Substitutions in a nanobody modelled against Chamaesiphon ClpS

The target is a ClpS core domain-containing adaptor protein from Chamaesiphon: MSVETIEQRSTSRKLAPNYRVLLHNDDFNSMEHVVQVLMTNIPHMSETKAISVMMEAHQNEMALVIVCNQEHAEHYCDVLKSHGLTSTIEPAE

The starting binder is a nanobody (VHH) of 113 residues: QVQLVESGGGLVQPGRSLRLSCAASGYTISDHFTAWYRQAPGKQRELVASIMSNGFTYYADSVKGRFTISRDNGKNTVYLQMNSLKPEDTAVYYCNVGFGTYWGQGTQVTVSS

This is the structural model for those sequences.
Amino acid sequence: MSVETIEQRSTSRKLAPNYRVLLHNDDFNSMEHVVQVLMTNIPHMSETKAISVMMEAHQNEMALVIVCNQEHAEHYCDVLKSHGLTSTIEPAE
Amino acid sequence: QVQLVESGGGLVQPGRSLRLSCAASGYTISDHFTAWYRQAPGKQRELVASIMSNGFTYYADSVKGRFTISRDNGKNTVYLQMNSLKPEDTAVYYCNVGFGTYWGQGTQVTVSS
């Protein structure tokens, strides 16, 4: 095994894993509320993207909101929950 | 049944203004998300402006400061005031209600010298 391979694996282990923040469908929040919460609290969330995320969760039970490090993912998940939305996080890989 | 009828499109010179109207029947506009989208030839339909049921408005970056969405609940009509028009605003403009649930037939806006 080459020195390059060992260094690449060591470098990869030092990188913080990314997490997916997921939005789940619910029957209690209006579509407008979901869109406004996403736009207000998620970085770089355009209205077009917020509508797409809301519609995917509505139609397919779950949608990806953002991929970020674990600390940020926990924060965004907590913020979404604080506005009455159903959200979870999971490792991206 | 819900009908949305757009009007007010046309051919105008750059820098001029137009006002689009979307008259609704079969539901109450003030109870729903309403938006204007546009589609230029060979491009995807894009969100231009929206007004929420609670009155909050949102605009695409390309039209902020130039376009204004509003509504007249007594006429069950939503408007798009388009000022300082540019050639890149040339498109078919569509009225949408309910996050894609109902669409009008569109009105052509052409901005050209």

The site is a helical surface of the target, comprising the hydrophobic Met31, Val35, Met39, Ile51, Met54 and Met55, the polar Gln36 and Thr48, and the acidic Glu32 and Glu47. Numbering runs sequentially along each chain rather than by an antibody scheme. All structures, and all gains, losses and neutral effects, are computational estimates rather than measurements.

At the outset, the binder's CDR3 residue Phe99 rests against target Met31, Glu32, Val35, Ile51 and Met54. Binder Phe33 (CDR1) and Ser53 (CDR2) hydrogen-bond to target Glu32, while binder Ser50 (CDR2) and Leu47 (framework) meet target Glu47. Binder Met52 and Tyr58 add further packing from CDR2. Each design is made from, and compared with, the best so far, termed the working design.

(1) Provided M52H, S53R and Y58T are present, the binder's hold on the target is predicted to loosen greatly. No reliable pose emerges. These CDR2 substitutions replace side chains that contact target Glu32, Val35, Gln36, Met39 and Glu47, and their effects cannot be separated.

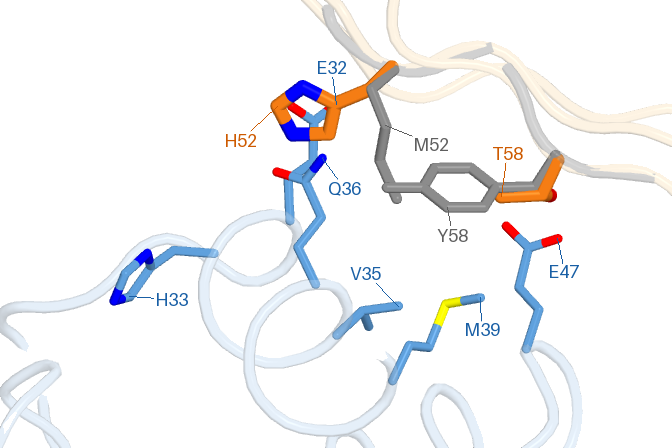
M52H and Y58T laid onto the earlier pose, with old side chains gray, new ones orange and target residues, including Glu32, Gln36, Met39 and Glu47, blue. Here and below, any dashes link polar atoms that lie close in one sampled model; the text goes by what most predictions agree on, which may be fewer bonds.

(2) S53L, compared with the working design, is predicted to reduce affinity sharply. Binder Ser53 hydrogen-bonds to target Glu32 through both backbone and side chain, whereas the leucine variant has no dependable placement. A small hydroxyl probably suits this carboxylate better than a bulky hydrocarbon.

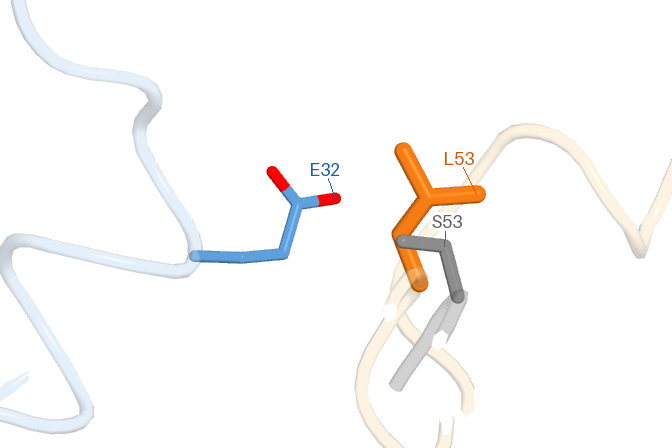
S53L beside target Glu32.

(3) F33R with G98D is evaluated for its effect on binding, and the prediction is favorable. Binder Arg33 keeps the backbone hydrogen bond and packing with target Glu32, and trades contact with Ile51 for a salt bridge to Glu47. Binder Met52 loses target Val35, and Asp98 in CDR3 makes no lasting contact. Charge complementarity is a plausible explanation, although neither substitution is tested alone. Both enter the working design, in which binder Asn54 and Tyr58 hydrogen-bond to target Gln36.

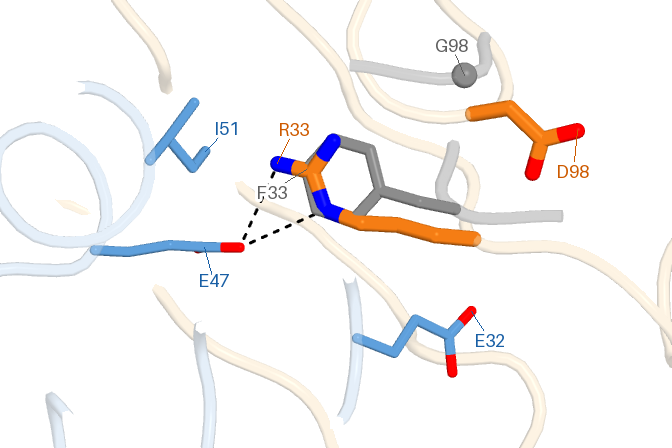
F33R and G98D with target Glu32, Glu47 and Ile51.

(4) Computed scoring of S53A with F99Y places the pair far below the working design. Alanine removes the hydroxyl that binds target Glu32, and tyrosine adds one to a ring in largely hydrophobic surroundings. Either could account for the absence of a credible pose.

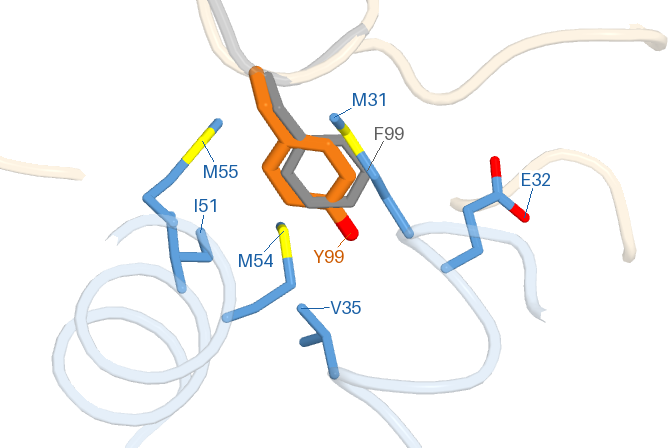
F99Y laid onto the earlier pose, with target Met31, Val35, Ile51 and Met54.

(5) With H32T and F99M present, the modelled hold on the target weakens greatly, and the pose becomes uncertain. Binder His32 in CDR1 only grazes target Glu32, so suspicion falls on the exchange of the well-packed Phe99 ring for a flexible chain, though this is not isolated.

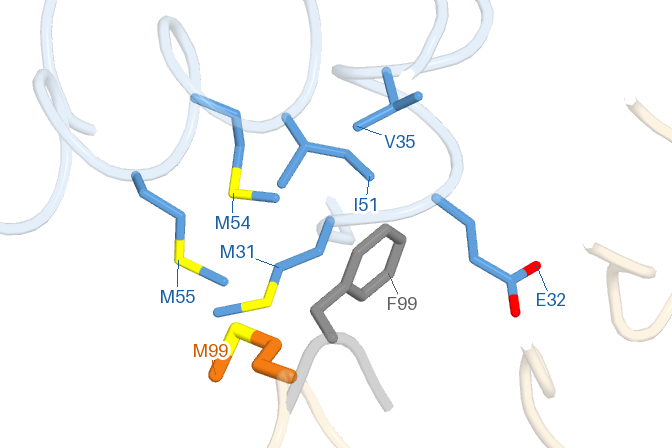
F99M laid onto the earlier pose, with target Met31, Val35, Ile51 and Met54.

(6) M52F is predicted to lower affinity markedly relative to the working design. Binder Met52 lies against target Glu32 and Gln36, and the variant yields no trustworthy pose. The rigid ring may be hard to accommodate among its present neighbours, but the contacts do not establish a cause.

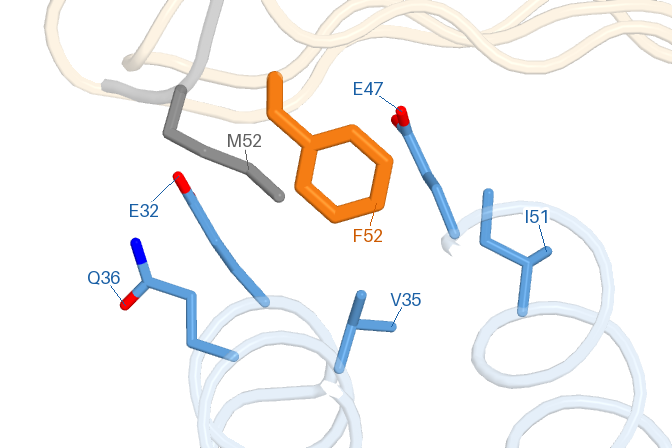
M52F with target Glu32, Val35, Gln36 and Glu47.

(7) Y58K with F99E is assessed for binding, and the computed verdict is strongly unfavorable. The binder is not placed with confidence. Lysine replaces a ring that packs against target Met39 and Glu47, while glutamate brings negative charge to the hydrophobic patch beside target Glu32, where burial and repulsion are both likely to be costly.

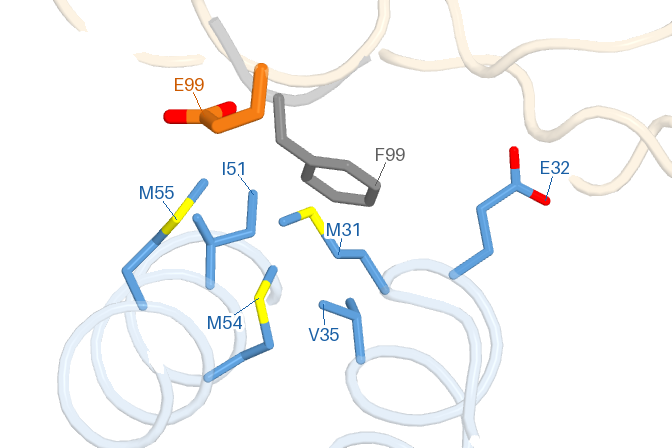
F99E laid onto the earlier pose, with target Met31, Glu32, Val35 and Ile51.

(8) Scoring of S50G, M52F and F99M together puts predicted binding far below the working design, without a settled pose. Glycine removes the hydroxyl that binds target Glu47, and methionine removes the CDR3 ring. Since M52F alone already fares poorly in this background, little can be inferred about either.

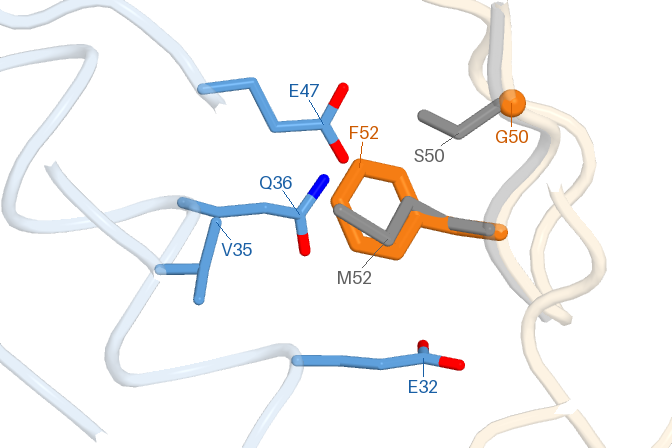
M52F and S50G laid onto the earlier pose, with target Glu32, Val35, Gln36 and Glu47.

(9) Provided F56L is present, the binder's grip is expected to stay about the same. Both side chains at this CDR2 position merely brush target Gln36. Binder Asn54 and Tyr58 lose their hydrogen bonds to Gln36, which suggests that these contribute little. Phe56 is retained.

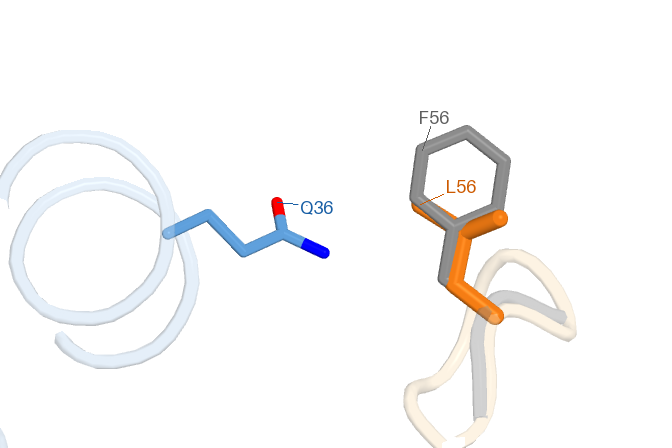
F56L beside target Gln36.

(10) Y58W, compared with the working design, is predicted to reduce affinity. Tryptophan keeps the packing against target Met39 and Glu47 and reaches Ser46, but forfeits the hydrogen bond to Gln36. Binder Met52 shifts from target Gln36 to Val35, and binder Phe56 settles against Gln36 and Met39. The larger ring appears to rearrange CDR2 contacts without improving the fit.

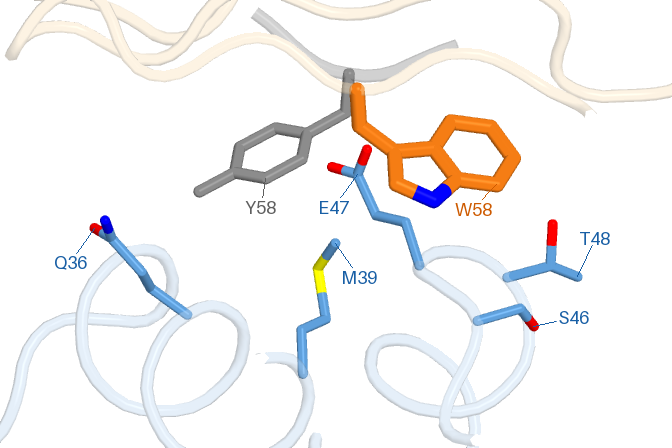
Y58W with target Gln36, Met39, Ser46 and Glu47.

(11) N54R, Y58R and F99Y are evaluated together, and the prediction is strongly unfavorable. The arginines replace the binder's hydrogen-bonding partners for target Gln36, and tyrosine again brings a hydroxyl to the hydrophobic patch. No reliable pose results, so positive charge near an acidic site is apparently not sufficient.

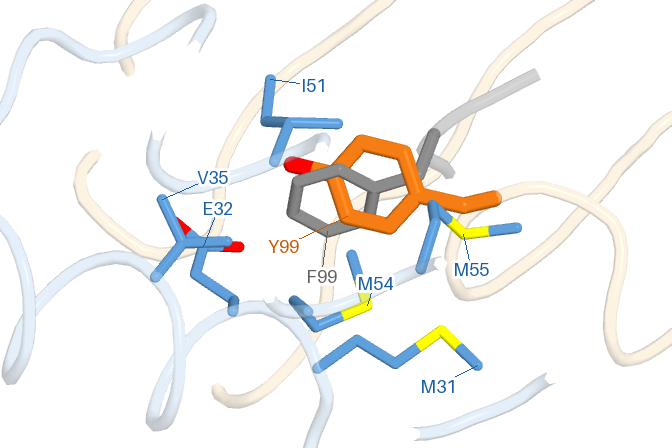
F99Y with target Met31, Val35, Ile51 and Met54.

(12) Computed scoring of Y58L places it far below the working design, with the pose unresolved. Leucine offers neither the flat ring that lies against target Met39 and Glu47 nor a polar group, which suggests that hydrophobicity alone does not satisfy this position.

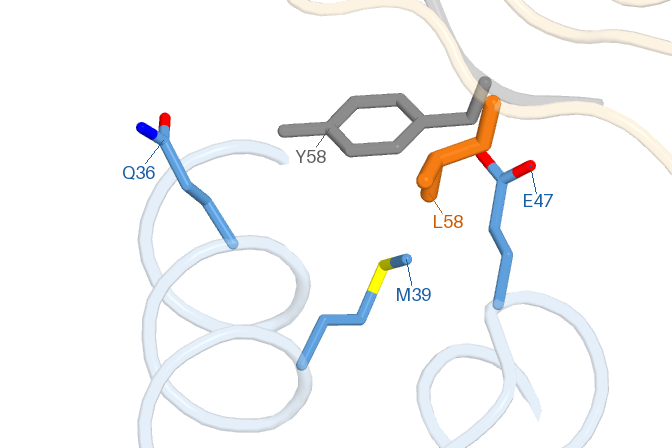
Y58L with target Gln36, Met39 and Glu47.

(13) With S50R, S53N and F99R present, the hold on the target is predicted to slacken greatly. Both binder serines that hydrogen-bond to the target glutamates become larger, and a charge replaces the ring in the hydrophobic patch. No convincing pose remains, and any of these changes could be responsible.

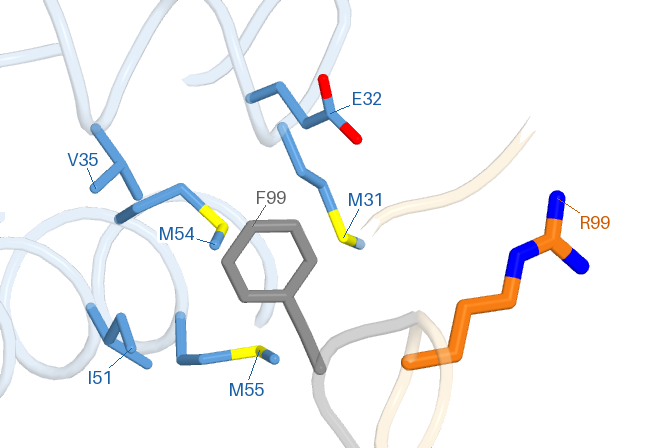
F99R laid onto the earlier pose, with target Met31, Glu32, Val35 and Ile51.

(14) F99L is predicted to bind less well than the working design. The binder adopts a different pose, in which Leu99 packs against target Glu74 and Ile89 and forms a backbone hydrogen bond to Glu74. As an isolated substitution, it suggests that the phenylalanine ring anchors the binder at the original site.

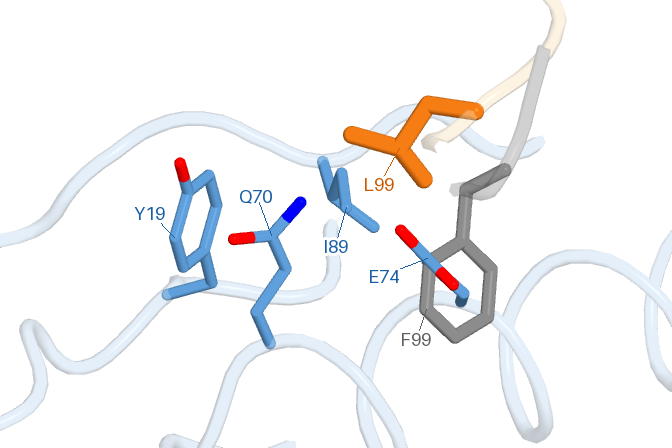
F99L with the old binder laid onto the new pose, near target Tyr19, Gln70, Glu74 and Ile89.

(15) Y58F is evaluated for its effect on binding, and the computed call is neutral. The ring keeps target Met39 but loses Glu47 and the hydrogen bond to Gln36, and binder Met52 also leaves Gln36. The tyrosine hydroxyl thus seems dispensable. The working design is unchanged.

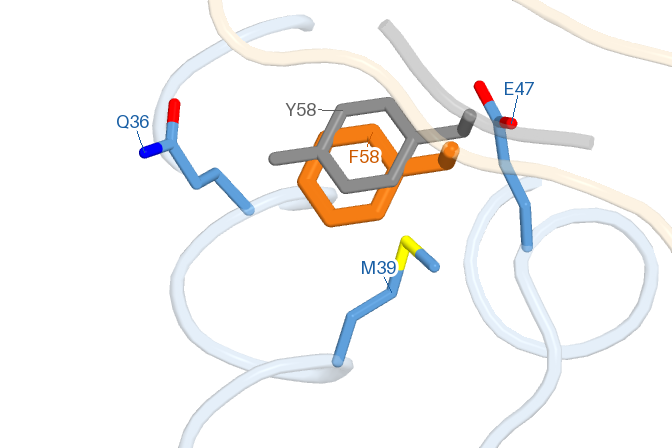
Y58F with target Gln36, Met39 and Glu47.

(16) Scoring of H32T, R33S and F56Y puts predicted binding far below the working design. Binder Ser33, like Thr32, only skims target Glu32, so the backbone hydrogen bond and the salt bridge to Glu47 disappear. Binder Tyr56 makes no stable contact, and the hydrogen bonds to target Gln36 are lost. The result is consistent with an important role for Arg33, without isolating it.

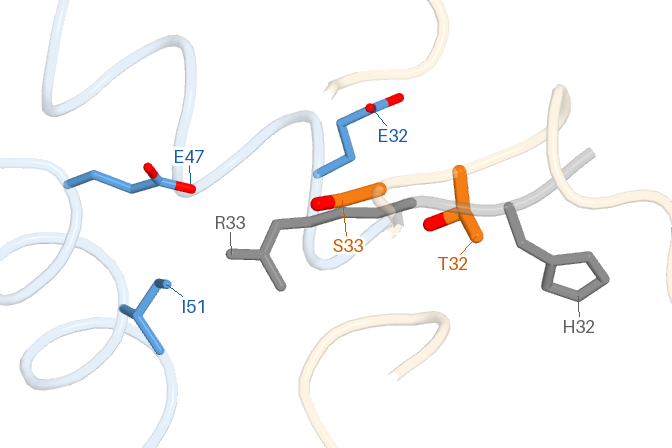
R33S and H32T with target Glu32, Glu47 and Ile51.

(17) Provided Y58N is present, the binder's hold is predicted to tighten. Asparagine preserves packing against target Met39 and Glu47 while exchanging the hydrogen bond to Gln36 for one to Glu47. Its short amide can donate to the carboxylate, which leucine, although similar in size, cannot, and this probably explains the gain. Asn58 joins the working design.

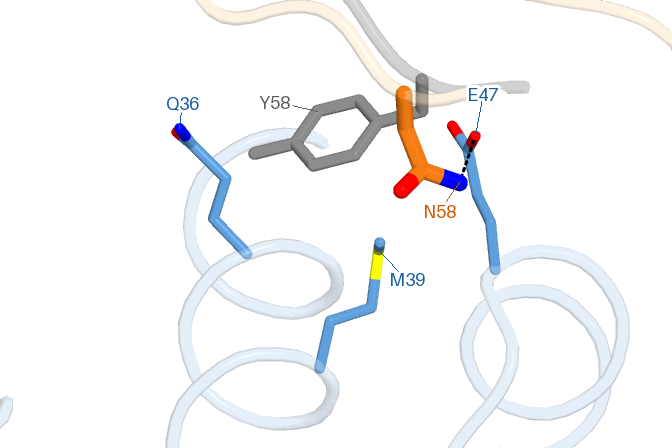
Y58N with target Gln36, Met39 and Glu47.

(18) S30R, M52F and G100L, compared with the working design, are predicted to enhance affinity. Binder Phe52 keeps target Glu32 and Gln36 and extends to Val35 and Glu47. Binder Phe56 gains target Met39, while Asn58 loses its packing against Glu47 but keeps the hydrogen bond. Arg30 in CDR1 makes no persistent contact, and Leu100 in CDR3 only brushes target Ile51. The contrast with design 6 may mean that the smaller Asn58 leaves room for Phe52, but the accompanying substitutions could also be responsible. All three are carried forward.

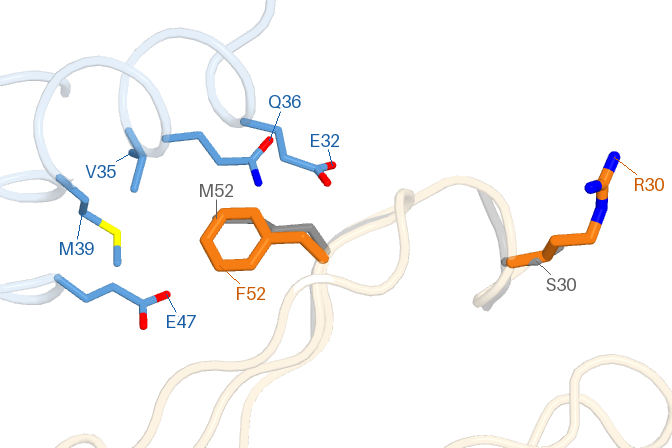
M52F and S30R with target Glu32, Val35, Gln36, Met39 and Glu47.

The best design overall carries S30R, F33R, M52F, Y58N, G98D and G100L. It has a confidently modelled interface and is predicted to bind far better than the starting nanobody: QVQLVESGGGLVQPGRSLRLSCAASGYTIRDHRTAWYRQAPGKQRELVASIFSNGFTNYADSVKGRFTISRDNGKNTVYLQMNSLKPEDTAVYYCNVDFLTYWGQGTQVTVSS

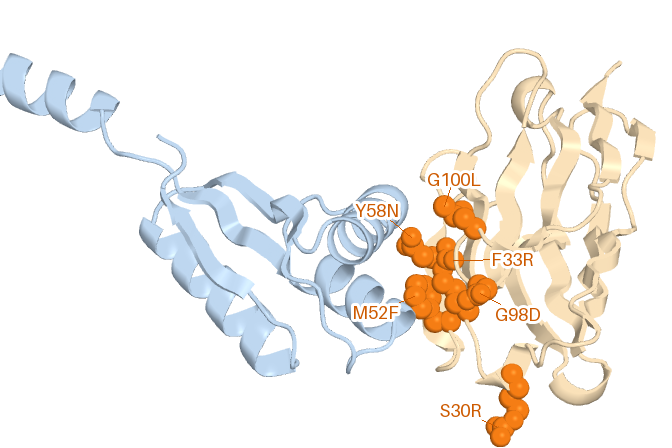
The final complex, with the target pale blue, the binder pale orange and side chains that differ from the start as orange spheres.

For this target, the predictions favor a hydrophobic anchor accompanied by polar partners for the glutamates. Phenylalanine at binder position 99 covers target Met31, Val35, Ile51 and Met54, and every design that replaces it fares worse. Target Glu32 is met by the hydroxyl of binder Ser53 and the backbone at position 33. Target Glu47 is met by the positive charge of binder Arg33, hydrogen bonds from Ser50 and Asn58, and packing from Leu47. Phenylalanine at binder position 52 adds broad contact, but is favored only alongside Asn58, Arg30 and Leu100.

The predictions argue against aliphatic or charged replacements for binder Phe99, bulk at position 53, and leucine or tryptophan at position 58. Hydrogen bonds to target Gln36 appear expendable, whereas designs that give up those to Glu32 or Glu47 are consistently predicted to bind more weakly.